# Supplementary Note: Predicted Effects of Paratope Mutations in a Nanobody Against a P60 Katanin-Type AAA ATPase

Target, the AAA family ATPase P60 katanin from Sulfolobaceae (possibly one domain of it): MSAQVMLEDMARKYAILAVKADKEGKVDDAITYYKKAIEVLSQIIVLYPESVARTAYEQMINEYKKRISYLEKVLPASSDGSG

Starting binder, a nanobody (VHH) of 122 residues: QVQLVESGGGLVQAGGSLRLSCAASGRGVSFLSFGWFRQAPGKERDIVAAIFVSVGNAYYADSVKGRFTISRDNAKNTVYLQMNSLKPEDTAVYYCNAVYEDERTGKIKGSWGQGTQVTVSS

Co-folded model of the target and the binder:
């Protein structure tokens, strides 16, 4: 499996985990997985700067950054231990 | 920009160990990830391991899982690859990679080291 395919699969897996955690209200997990997805997508952009998908990767990074920003602002005190 | 200086490559017998180091330097950047990649003659450059700054988790290619460990010294911006139980198929040029955001522009950029040869004799 090529490095590009491996990295794309990793980014997809982290994005799926982020969205699932987000929908379930697991805010700390969602932020963690969004950050991981961003870091993997950023590596793809660096490795394959001429990919036709580059604009889509950059847009995904920006959308996930916006979602993290929102989640950090509305993050309740998750230390109450109820999870 | 970001400069990467690799060290630690060499010739080692099968079953042996090597530790690669990669020192990253640069101003005005936020590091996002570091990685080790390798390229054997006639092959594409393949990911070996990556470490993601925000969580500190590591990714390993299946072929090295359990044998190689990537780690990071946060204070020094230095990334290591501990390579144990080396096999002849691990023979390759190993490259350090850093992915970072330029703090002024927000653009994602990357830098590569020059490569260090690892040769594992049978």
């Amino acid at each position: 499996m090529s490095a590009q395919v491996m990295l794309e699969d990793m980014a997809r897996k982290y994005a799926i985990l982020a969205v699932k955690a987000d929908k379930e209200g697991k805010v700390d997990d969602a932020i963690t997985y969004y950050k991981k997805a961003i870091e993997v997508l950023s590596q793809i952009i660096v490795l394959y700067p001429e990919s036709v998908a580059r604009t889509a990767y950059e847009q995904m990074i920006n959308e996930y950054k916006k979602r993290i920003s929102y989640l950090e602002k509305v993050l309740p005190a998750s230390s109450d231990g109820s999870g | 920009q970001v400069q990467l200086v690799e060290s630690g490559g060499g010739l080692v017998q099968a079953g042996g160990s090597l530790r690669l180091s990669c020192a990253a330097s640069g101003r005005g950047v936020s590091f996002l990830s570091f990685g080790w990649f390798r390229q054997a003659p006639g092959k594409e450059r393949d990911i070996v391991a990556a470490i993601f700054v925000s969580v500190g988790n590591a990714y390993y290619a299946d072929s090295v899982k359990g044998r190689f460990t990537i780690s990071r010294d946060n204070a020094k911006n230095t990334v290591y690859l501990q390579m144990n139980s080396l096999k002849p198929e691990d023979t390759a040029v190993y490259y350090c990679n850093a992915v970072y955001e330029d703090e002024r522009t927000g653009k994602i950029k990357g830098s590569w080291g020059q490569g260090t040869q690892v040769t594992v004799s049978s």

Residues are numbered sequentially along each chain, not by an antibody scheme.

## The site and the starting interface

The structures and the binding effects described here were all computed from structural models; none was measured.

The nanobody sat on a largely helical face of the target. That face mixed greasy side chains (M6, M10, V40, V46, L47) with polar ones (S42, Q43) and charged ones (K36, E39, K65).

In the starting design, CDR2 covered the middle of this surface. Binder F52 lay against target M10, E39 and V40, while V53 and S54 hydrogen-bonded to E39. V55 and N57 rested on K36, and Y59 covered M6 and M10. CDR3 supplied V99, against S42, Q43 and V46; E101, in a salt bridge with K65; and I108, against S42. Three framework residues completed the contact: F37 and W112 on L47, and I47 on M6.

Each variant below was built from the best design so far and compared with it. Its mutations were kept only if the variant was predicted to bind better.

## CDR2 and the loops that flank it

The first variant combined F52L in CDR2 with V99D in CDR3. F52 had rested on target M10, E39 and V40, and V99 on S42, Q43 and V46. Given F52L and V99D, the model expected diminished binding, and the best design so far was unchanged. No trustworthy placement of the variant emerged, so its new contacts could not be read. One likely contributor was the charge that V99D brought to a spot where valine had met the greasy side chain of V46, but the two mutations were not separated.

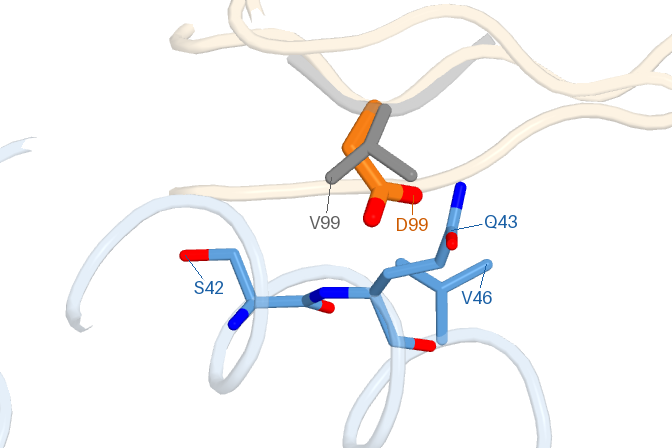
V99D, with the variant laid onto the earlier design's pose: old side chain gray, new one orange, and target residues S42, Q43 and V46 blue. Here and below, any dashes link polar atoms that lie close in one sampled model; only those that persist from model to model count as bonds in the text.

The next variant carried a single CDR1 mutation, S33L. The serine had made only slight contact with target E39 and Q43. Once S33L was made, the binder was predicted to grip the target more loosely than the best design so far, and the mutation was dropped. The model gave no dependable pose for L33. A plausible reason is size and polarity: leucine is bulkier than serine and cannot hydrogen-bond through its side chain, and its neighbours here were polar.

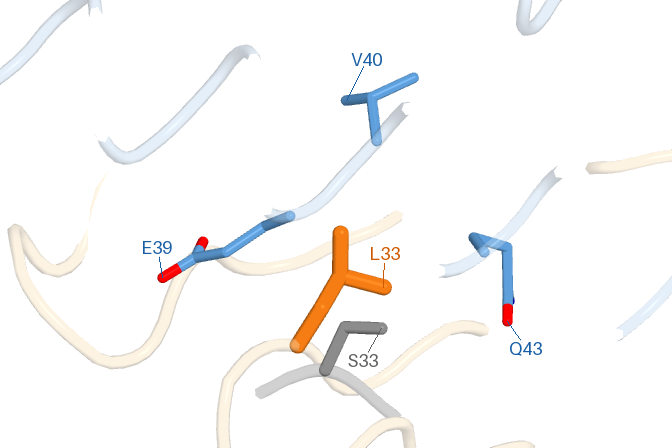
S33L, drawn with target residues E39, V40 and Q43.

Four mutations were then made together: G28N and F31Y in CDR1, V55I in CDR2 and G110A in CDR3. Neither G28 nor F31 had held a steady contact with the target. V55 had rested on T32 and K36, and G110 had just brushed V46. With all four in place, binding was predicted to be about the same as for the best design so far, so none was carried forward. I55 kept its contact with K36 but not the one with T32, A110 now lay against V46, and positions 28 and 31 still held nothing steady. Exchanges this conservative in size and polarity would plausibly change little, although opposing effects within the group cannot be excluded.

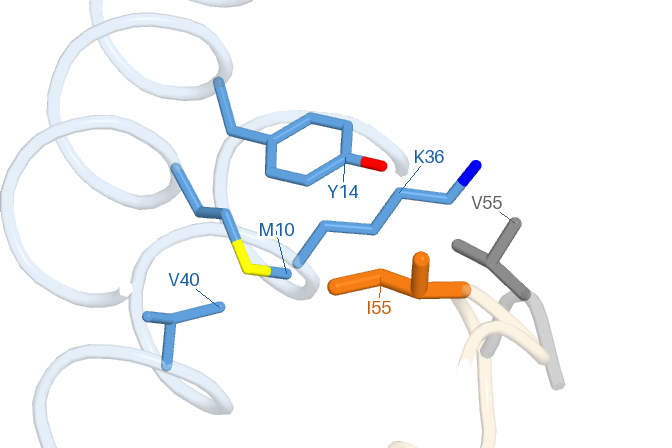
V55I, with the old binder laid onto the new pose, drawn with target residues M10, Y14, K36 and V40.

Two CDR3 mutations followed, N97T and G110E. N97 had touched Q43 and V46 lightly, and G110 had touched V46 lightly. Given N97T and G110E, the model expected diminished binding, and the earlier design was retained. The pose was not reliable enough to show where T97 or E110 went. Placing a negative charge near greasy V46 may have been unfavorable, but N97T could equally have been responsible.

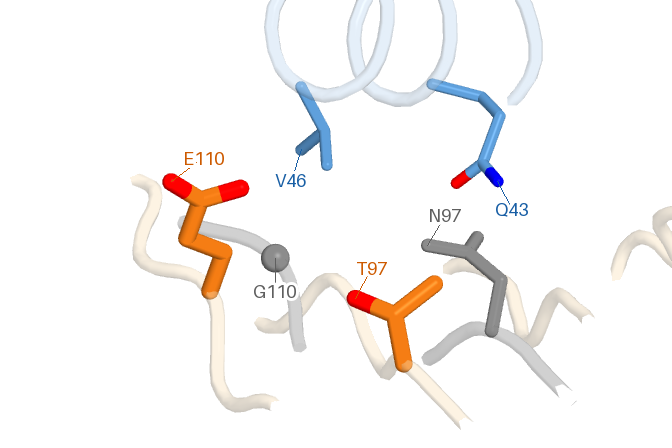
N97T and G110E, drawn with target residues Q43 and V46.

## Y59 and its CDR2 neighbours

Y59V was tested alone. This CDR2 tyrosine had covered target M6 and M10. Once Y59V was made, the binder was predicted to grip the target about as tightly as the best design so far, and the tyrosine stayed. V59 still lay against M10 but no longer against M6, while framework I47 picked up a contact with A3. Valine is smaller but still greasy, which probably suited the methionine well enough to limit the loss.

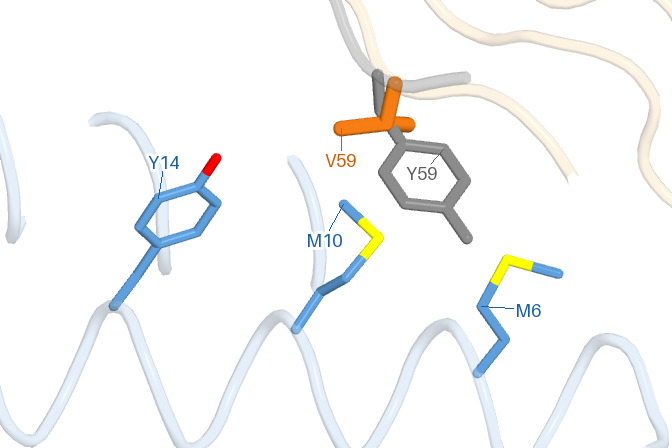
Y59V, drawn with target residues M6, M10 and Y14.

S54D and Y59I came next as a pair. S54 had rested on K35 and hydrogen-bonded to E39 through both its backbone and its side chain; Y59 had covered M6 and M10. With S54D and Y59I in place, binding was predicted to be about the same as for the best design so far, and neither was kept. The backbone of D54 hydrogen-bonded to K36 and E39, but its acidic side chain sat close to E39, which has the same charge. I59 moved onto L7, I47 reached A3, and N57 gained M10. The backbone hydrogen bond to E39 passed from V53 to V55. The repulsion between D54 and E39 may have been offset by these other contacts.

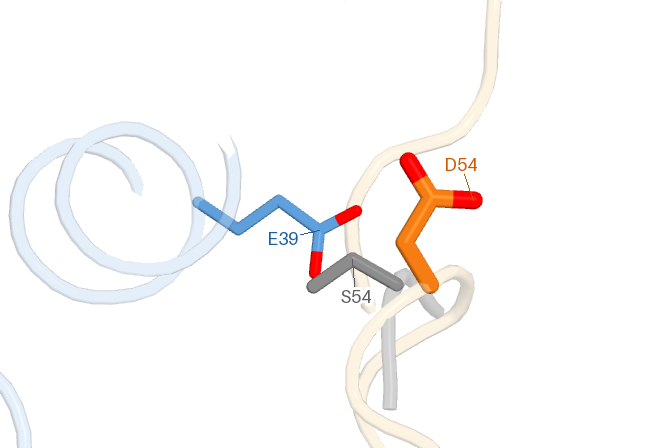
S54D, with the old binder laid onto the new pose, drawn with target residue E39.

## Wider changes across CDR1, CDR2 and CDR3

One variant joined S33I, F52M, Y59H and E101R. S33 had brushed E39 and Q43, F52 had covered M10, E39 and V40, Y59 had covered M6 and M10, and E101 had formed the salt bridge with K65. Given these four mutations, the model expected diminished binding, and all were set aside. No reliable pose remained to compare. The clearest suspect is E101R, which would replace an attraction to K65 with a repulsion between two positive charges, but the other three changes could also have contributed.

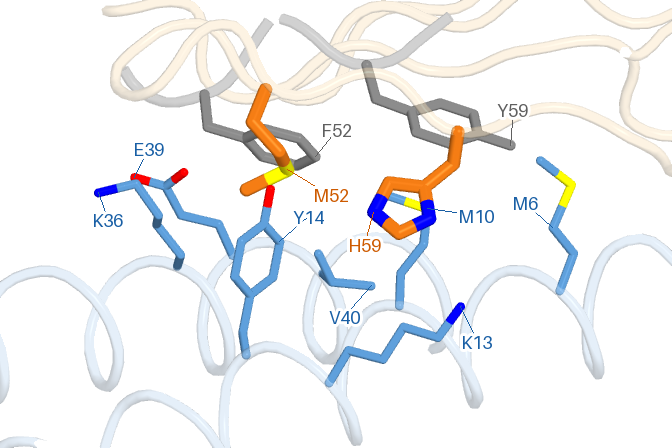
F52M and Y59H, drawn with target residues M6, M10, K13, Y14, K36, E39 and V40.

Another group held F52H, N57D, I108W and G110A. Here F52 had covered M10, E39 and V40, N57 had rested on K36, I108 had rested on S42, and G110 had grazed V46. Once these four were made, the binder was predicted to grip the target more loosely than the best design so far, which therefore stood. The model did not settle on a dependable arrangement. Histidine is more polar than phenylalanine and may have suited M10 and V40 less well, but the group does not show which mutation mattered.

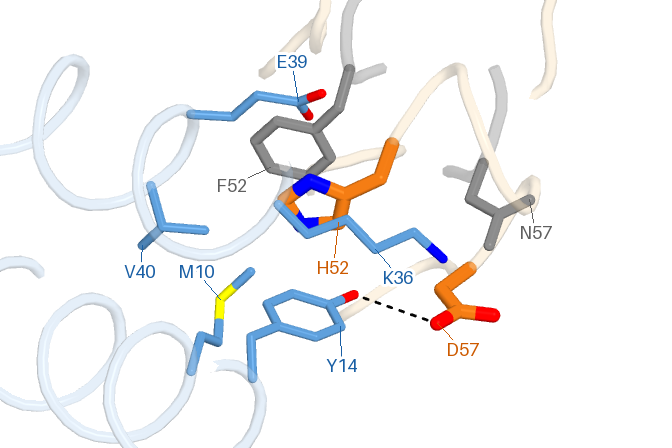
F52H and N57D, drawn with target residues M10, Y14, K36, E39 and V40.

N97S tested the CDR3 asparagine by itself. N97 had made only light contact with Q43 and V46. With N97S in place, binding was predicted to be weaker than for the best design so far, and N97 was retained. The new pose was uncertain. Serine is shorter and lacks the amide group, which may matter near polar Q43, though such light contacts do not fully explain the loss.

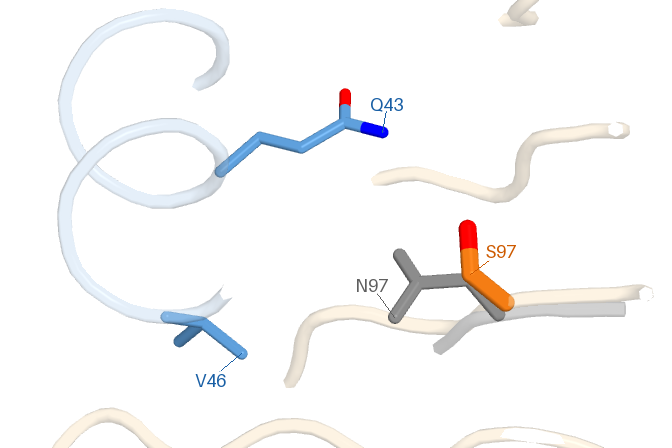
N97S, drawn with target residues Q43 and V46.

## The tip of CDR2

S54L and V55P changed two adjacent residues. S54 had rested on K35 and made backbone and side-chain hydrogen bonds to E39, and V55 had lain against T32 and K36. Given S54L and V55P, the model expected greatly improved binding, and both mutations were carried forward. L54 kept the backbone hydrogen bond to E39 and spread over K35, K36 and E39. P55 made a backbone hydrogen bond to K36. Y59 gained L7, while V53 lost its backbone hydrogen bond to E39. Leucine's larger side chain probably accounts for the wider contact at position 54, but the pair does not reveal which mutation drove the gain.

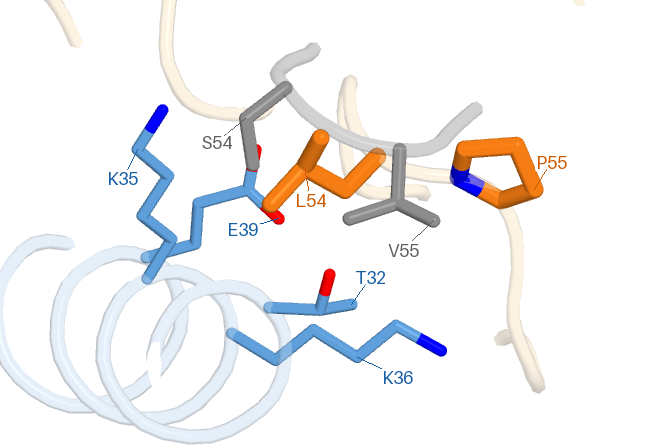
S54L and V55P, drawn with target residues T32, K35, K36 and E39.

N57D was then made alone on this new background, where N57 only skimmed M10 and Y14. Once N57D was made, the binder was predicted to grip the target far more tightly than the best design so far, and D57 was kept. Its contacts were the same slight ones, so they do not explain a gain of this size. A negative charge facing a surface that carries several lysines may have helped.

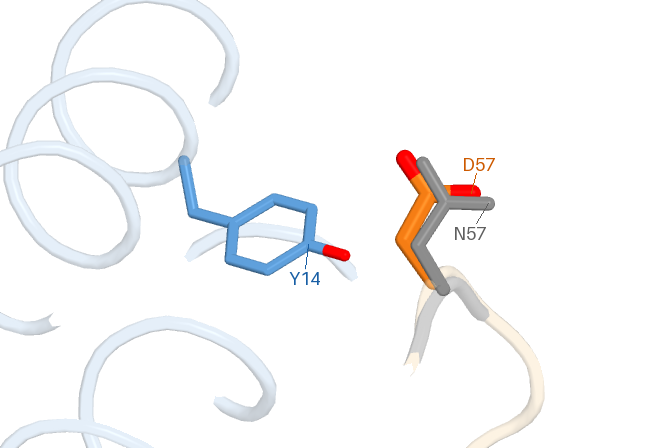
N57D, drawn with target residue Y14.

P55V, also made alone, restored the original valine. P55 had been hydrogen-bonding to K36 through its backbone. With P55V in place, binding was predicted to be far weaker than for the best design so far, so the proline stayed. V55 actually lay against Y14 and K36 and made a backbone hydrogen bond to E39, and F52 gained Q43. The contacts therefore do not explain the loss.

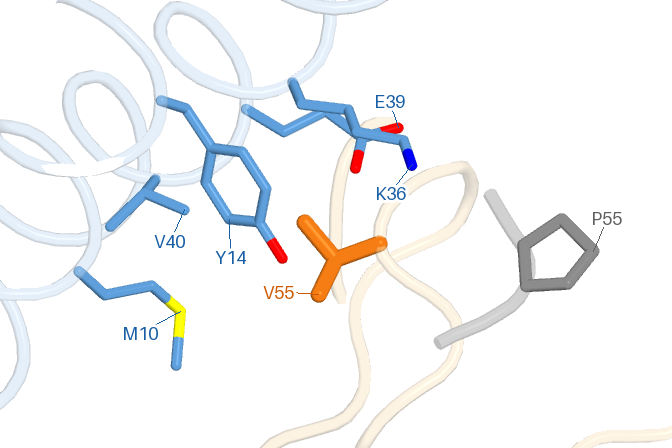
P55V, with the old binder laid onto the new pose, drawn with target residues M10, Y14, K36, E39 and V40.

## Position 52 and its surroundings

F34Y in CDR1 was paired with F52L in CDR2. F34 had brushed Q43, and F52 had covered M10, E39 and V40. Given F34Y and F52L, the model expected greatly diminished binding, and neither was adopted. Y34 still only brushed Q43. L52 kept E39 and V40 but exchanged M10 for K36, Y59 lost L7, and D57 gained a hydrogen bond to Y14. Leucine's loss of the M10 contact may have contributed, but the size of the drop remains unexplained.

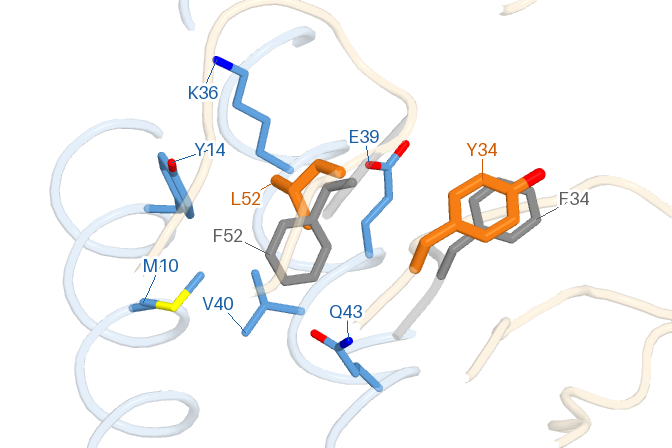
F52L and F34Y, drawn with target residues M10, Y14, K36, E39, V40 and Q43.

Four mutations followed together: S33A, F52I, L54S and A58K. By now S33 hydrogen-bonded to Q43, F52 covered M10, E39 and V40, and L54 covered K35, K36 and E39 with a backbone hydrogen bond to E39. A58 skimmed M10. Once the four were made, the binder was predicted to grip the target more tightly than the best design so far, and all were carried forward. A33 rested on Q43, and I52 on K36, E39 and V40. S54 lay against K36 and again hydrogen-bonded to E39 through both backbone and side chain. K58 still only skimmed M10. F34 gained a backbone hydrogen bond to Q43, V53 settled on E39, and I47 reached A3, while Y59 lost L7. The polar match between S54 and E39 may have helped, but the gain belongs to the group.

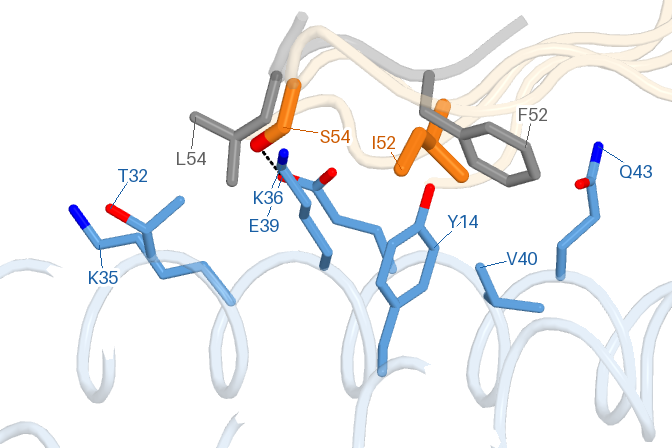
F52I and L54S, drawn with target residues Y14, T32, K35, K36, E39, V40 and Q43.

I52F and K58A reversed two of those changes, leaving A33 and S54 in place. I52 had rested on K36, E39 and V40, and K58 had skimmed M10. With I52F and K58A in place, binding was predicted to be weaker than for the best design so far, so I52 and K58 were kept. F52 touched more of the target, adding M10 and Q43, and A58 still skimmed M10. F34 lost its backbone hydrogen bond to Q43, and D57 lost M10. V53 no longer lay against E39 but hydrogen-bonded to it through its backbone. The larger aromatic ring covered more surface without a predicted benefit, and the lost contacts nearby may be part of the reason.

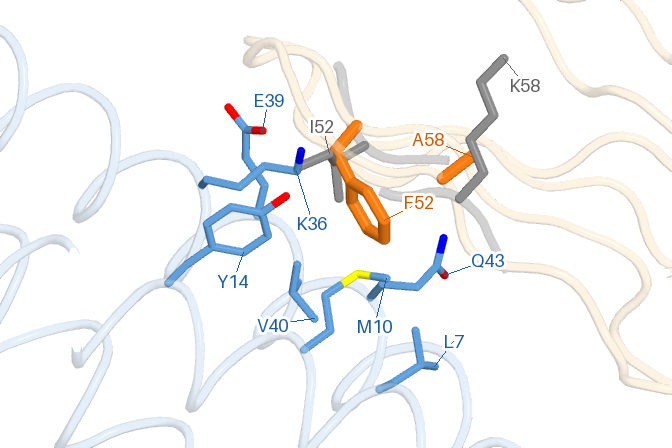
I52F and K58A, drawn with target residues L7, M10, Y14, K36, E39, V40 and Q43.

I52F returned alongside P55E in CDR2 and E103S and K109L in CDR3. I52 had rested on K36, E39 and V40, and P55 had made its backbone hydrogen bond to K36. E103 had held no steady contact, and K109 had grazed V46. Given these four mutations, the model expected diminished binding, and none was kept. F52 covered M10, E39, V40 and Q43, E55 lay against T32 and K36, and D57 formed a salt bridge with K36. S103 and L109 behaved as their predecessors had. F34 lost its hydrogen bond to Q43, V53 its contact with E39, and S54 its contact with K36. The new opposite-charge pairing evidently did not compensate, and no single mutation can be blamed.

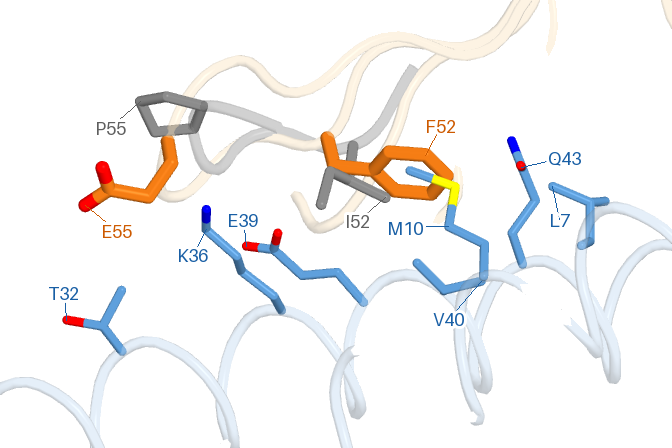
I52F and P55E, drawn with target residues L7, M10, T32, K36, E39, V40 and Q43.

## Glycines in CDR1 and CDR3

G35P in CDR1 was combined with G110Q in CDR3. G35 had lightly touched Q43, and G110 had lightly touched V46. Once both were made, the binder was predicted to grip the target far more loosely than the best design so far, and both glycines stayed. The model offered no dependable pose. Both replacements are bulkier than glycine and may have crowded the interface, though their separate effects are unknown.

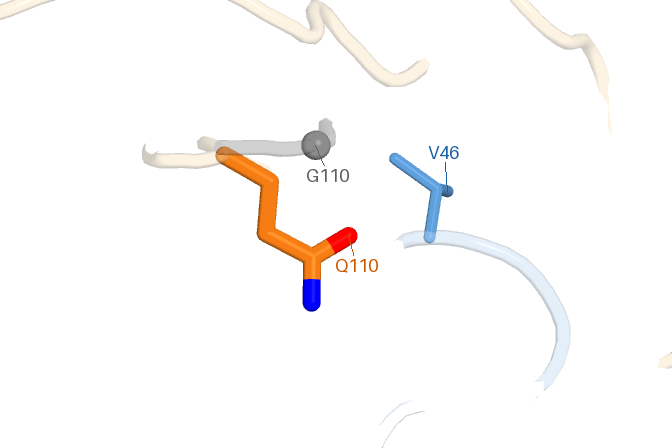
G110Q, drawn with target residue V46.

## The final design

The overall best was the design carrying S33A, F52I, V55P, N57D and A58K relative to the start, with the original serine back at position 54: QVQLVESGGGLVQAGGSLRLSCAASGRGVSFLAFGWFRQAPGKERDIVAAIIVSPGDKYYADSVKGRFTISRDNAKNTVYLQMNSLKPEDTAVYYCNAVYEDERTGKIKGSWGQGTQVTVSS

It was predicted to bind far more strongly than the starting design, with a confident modelled interface. In that model, D57 rested on M10 and Y14, formed a salt bridge with K13, and made a backbone hydrogen bond to Y14.

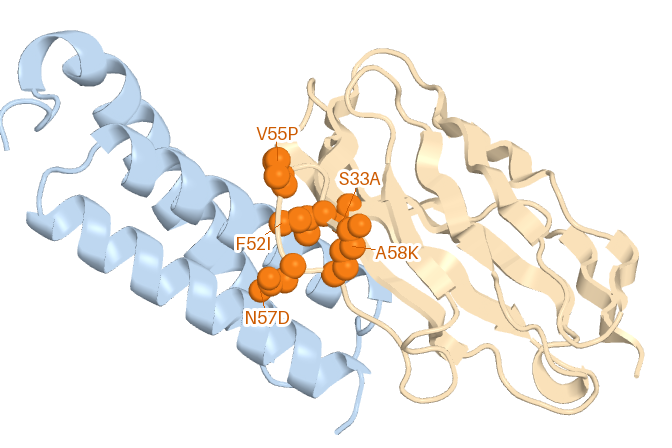
The whole final complex, with the target pale blue, the binder pale orange, and the side chains that differ from the start shown as orange spheres.

## What this target wants from a binder

The predictions favor a CDR2 that meets the K36, E39 and V40 surface closely. Position 55 gave the clearest lesson: proline was preferred, and returning to valine alone was costly. At position 57, aspartate alone brought a large predicted gain on the improved background, consistent with an acidic side chain near K13, although an earlier group containing it did worse.

Position 52 seems to want a greasy, medium-sized side chain. Isoleucine appeared in the best design, while leucine, methionine, histidine and a return to phenylalanine all appeared in weaker variants, always with other mutations. Position 54 accepted serine or leucine in successful groups, with serine able to hydrogen-bond to E39. Aspartate there brought no gain and sat near a like charge. Position 59 tolerated valine, and isoleucine in a pair, so a greasy contact appears sufficient.

In CDR1, position 33 appears to favor a small residue: alanine was in a successful group, whereas leucine alone was unfavorable. In CDR3, N97 is best kept. Sensible defaults are a greasy V99 against V46, an acidic E101 facing K65, and a small residue at position 110, though these rest on grouped mutations.

The main things to avoid are bulk at position 33, loss of P55, and, more tentatively, charge near V46 or a positive side chain facing K65. Counting contacts is not enough: several variants touched more of the target and were still predicted to bind less well.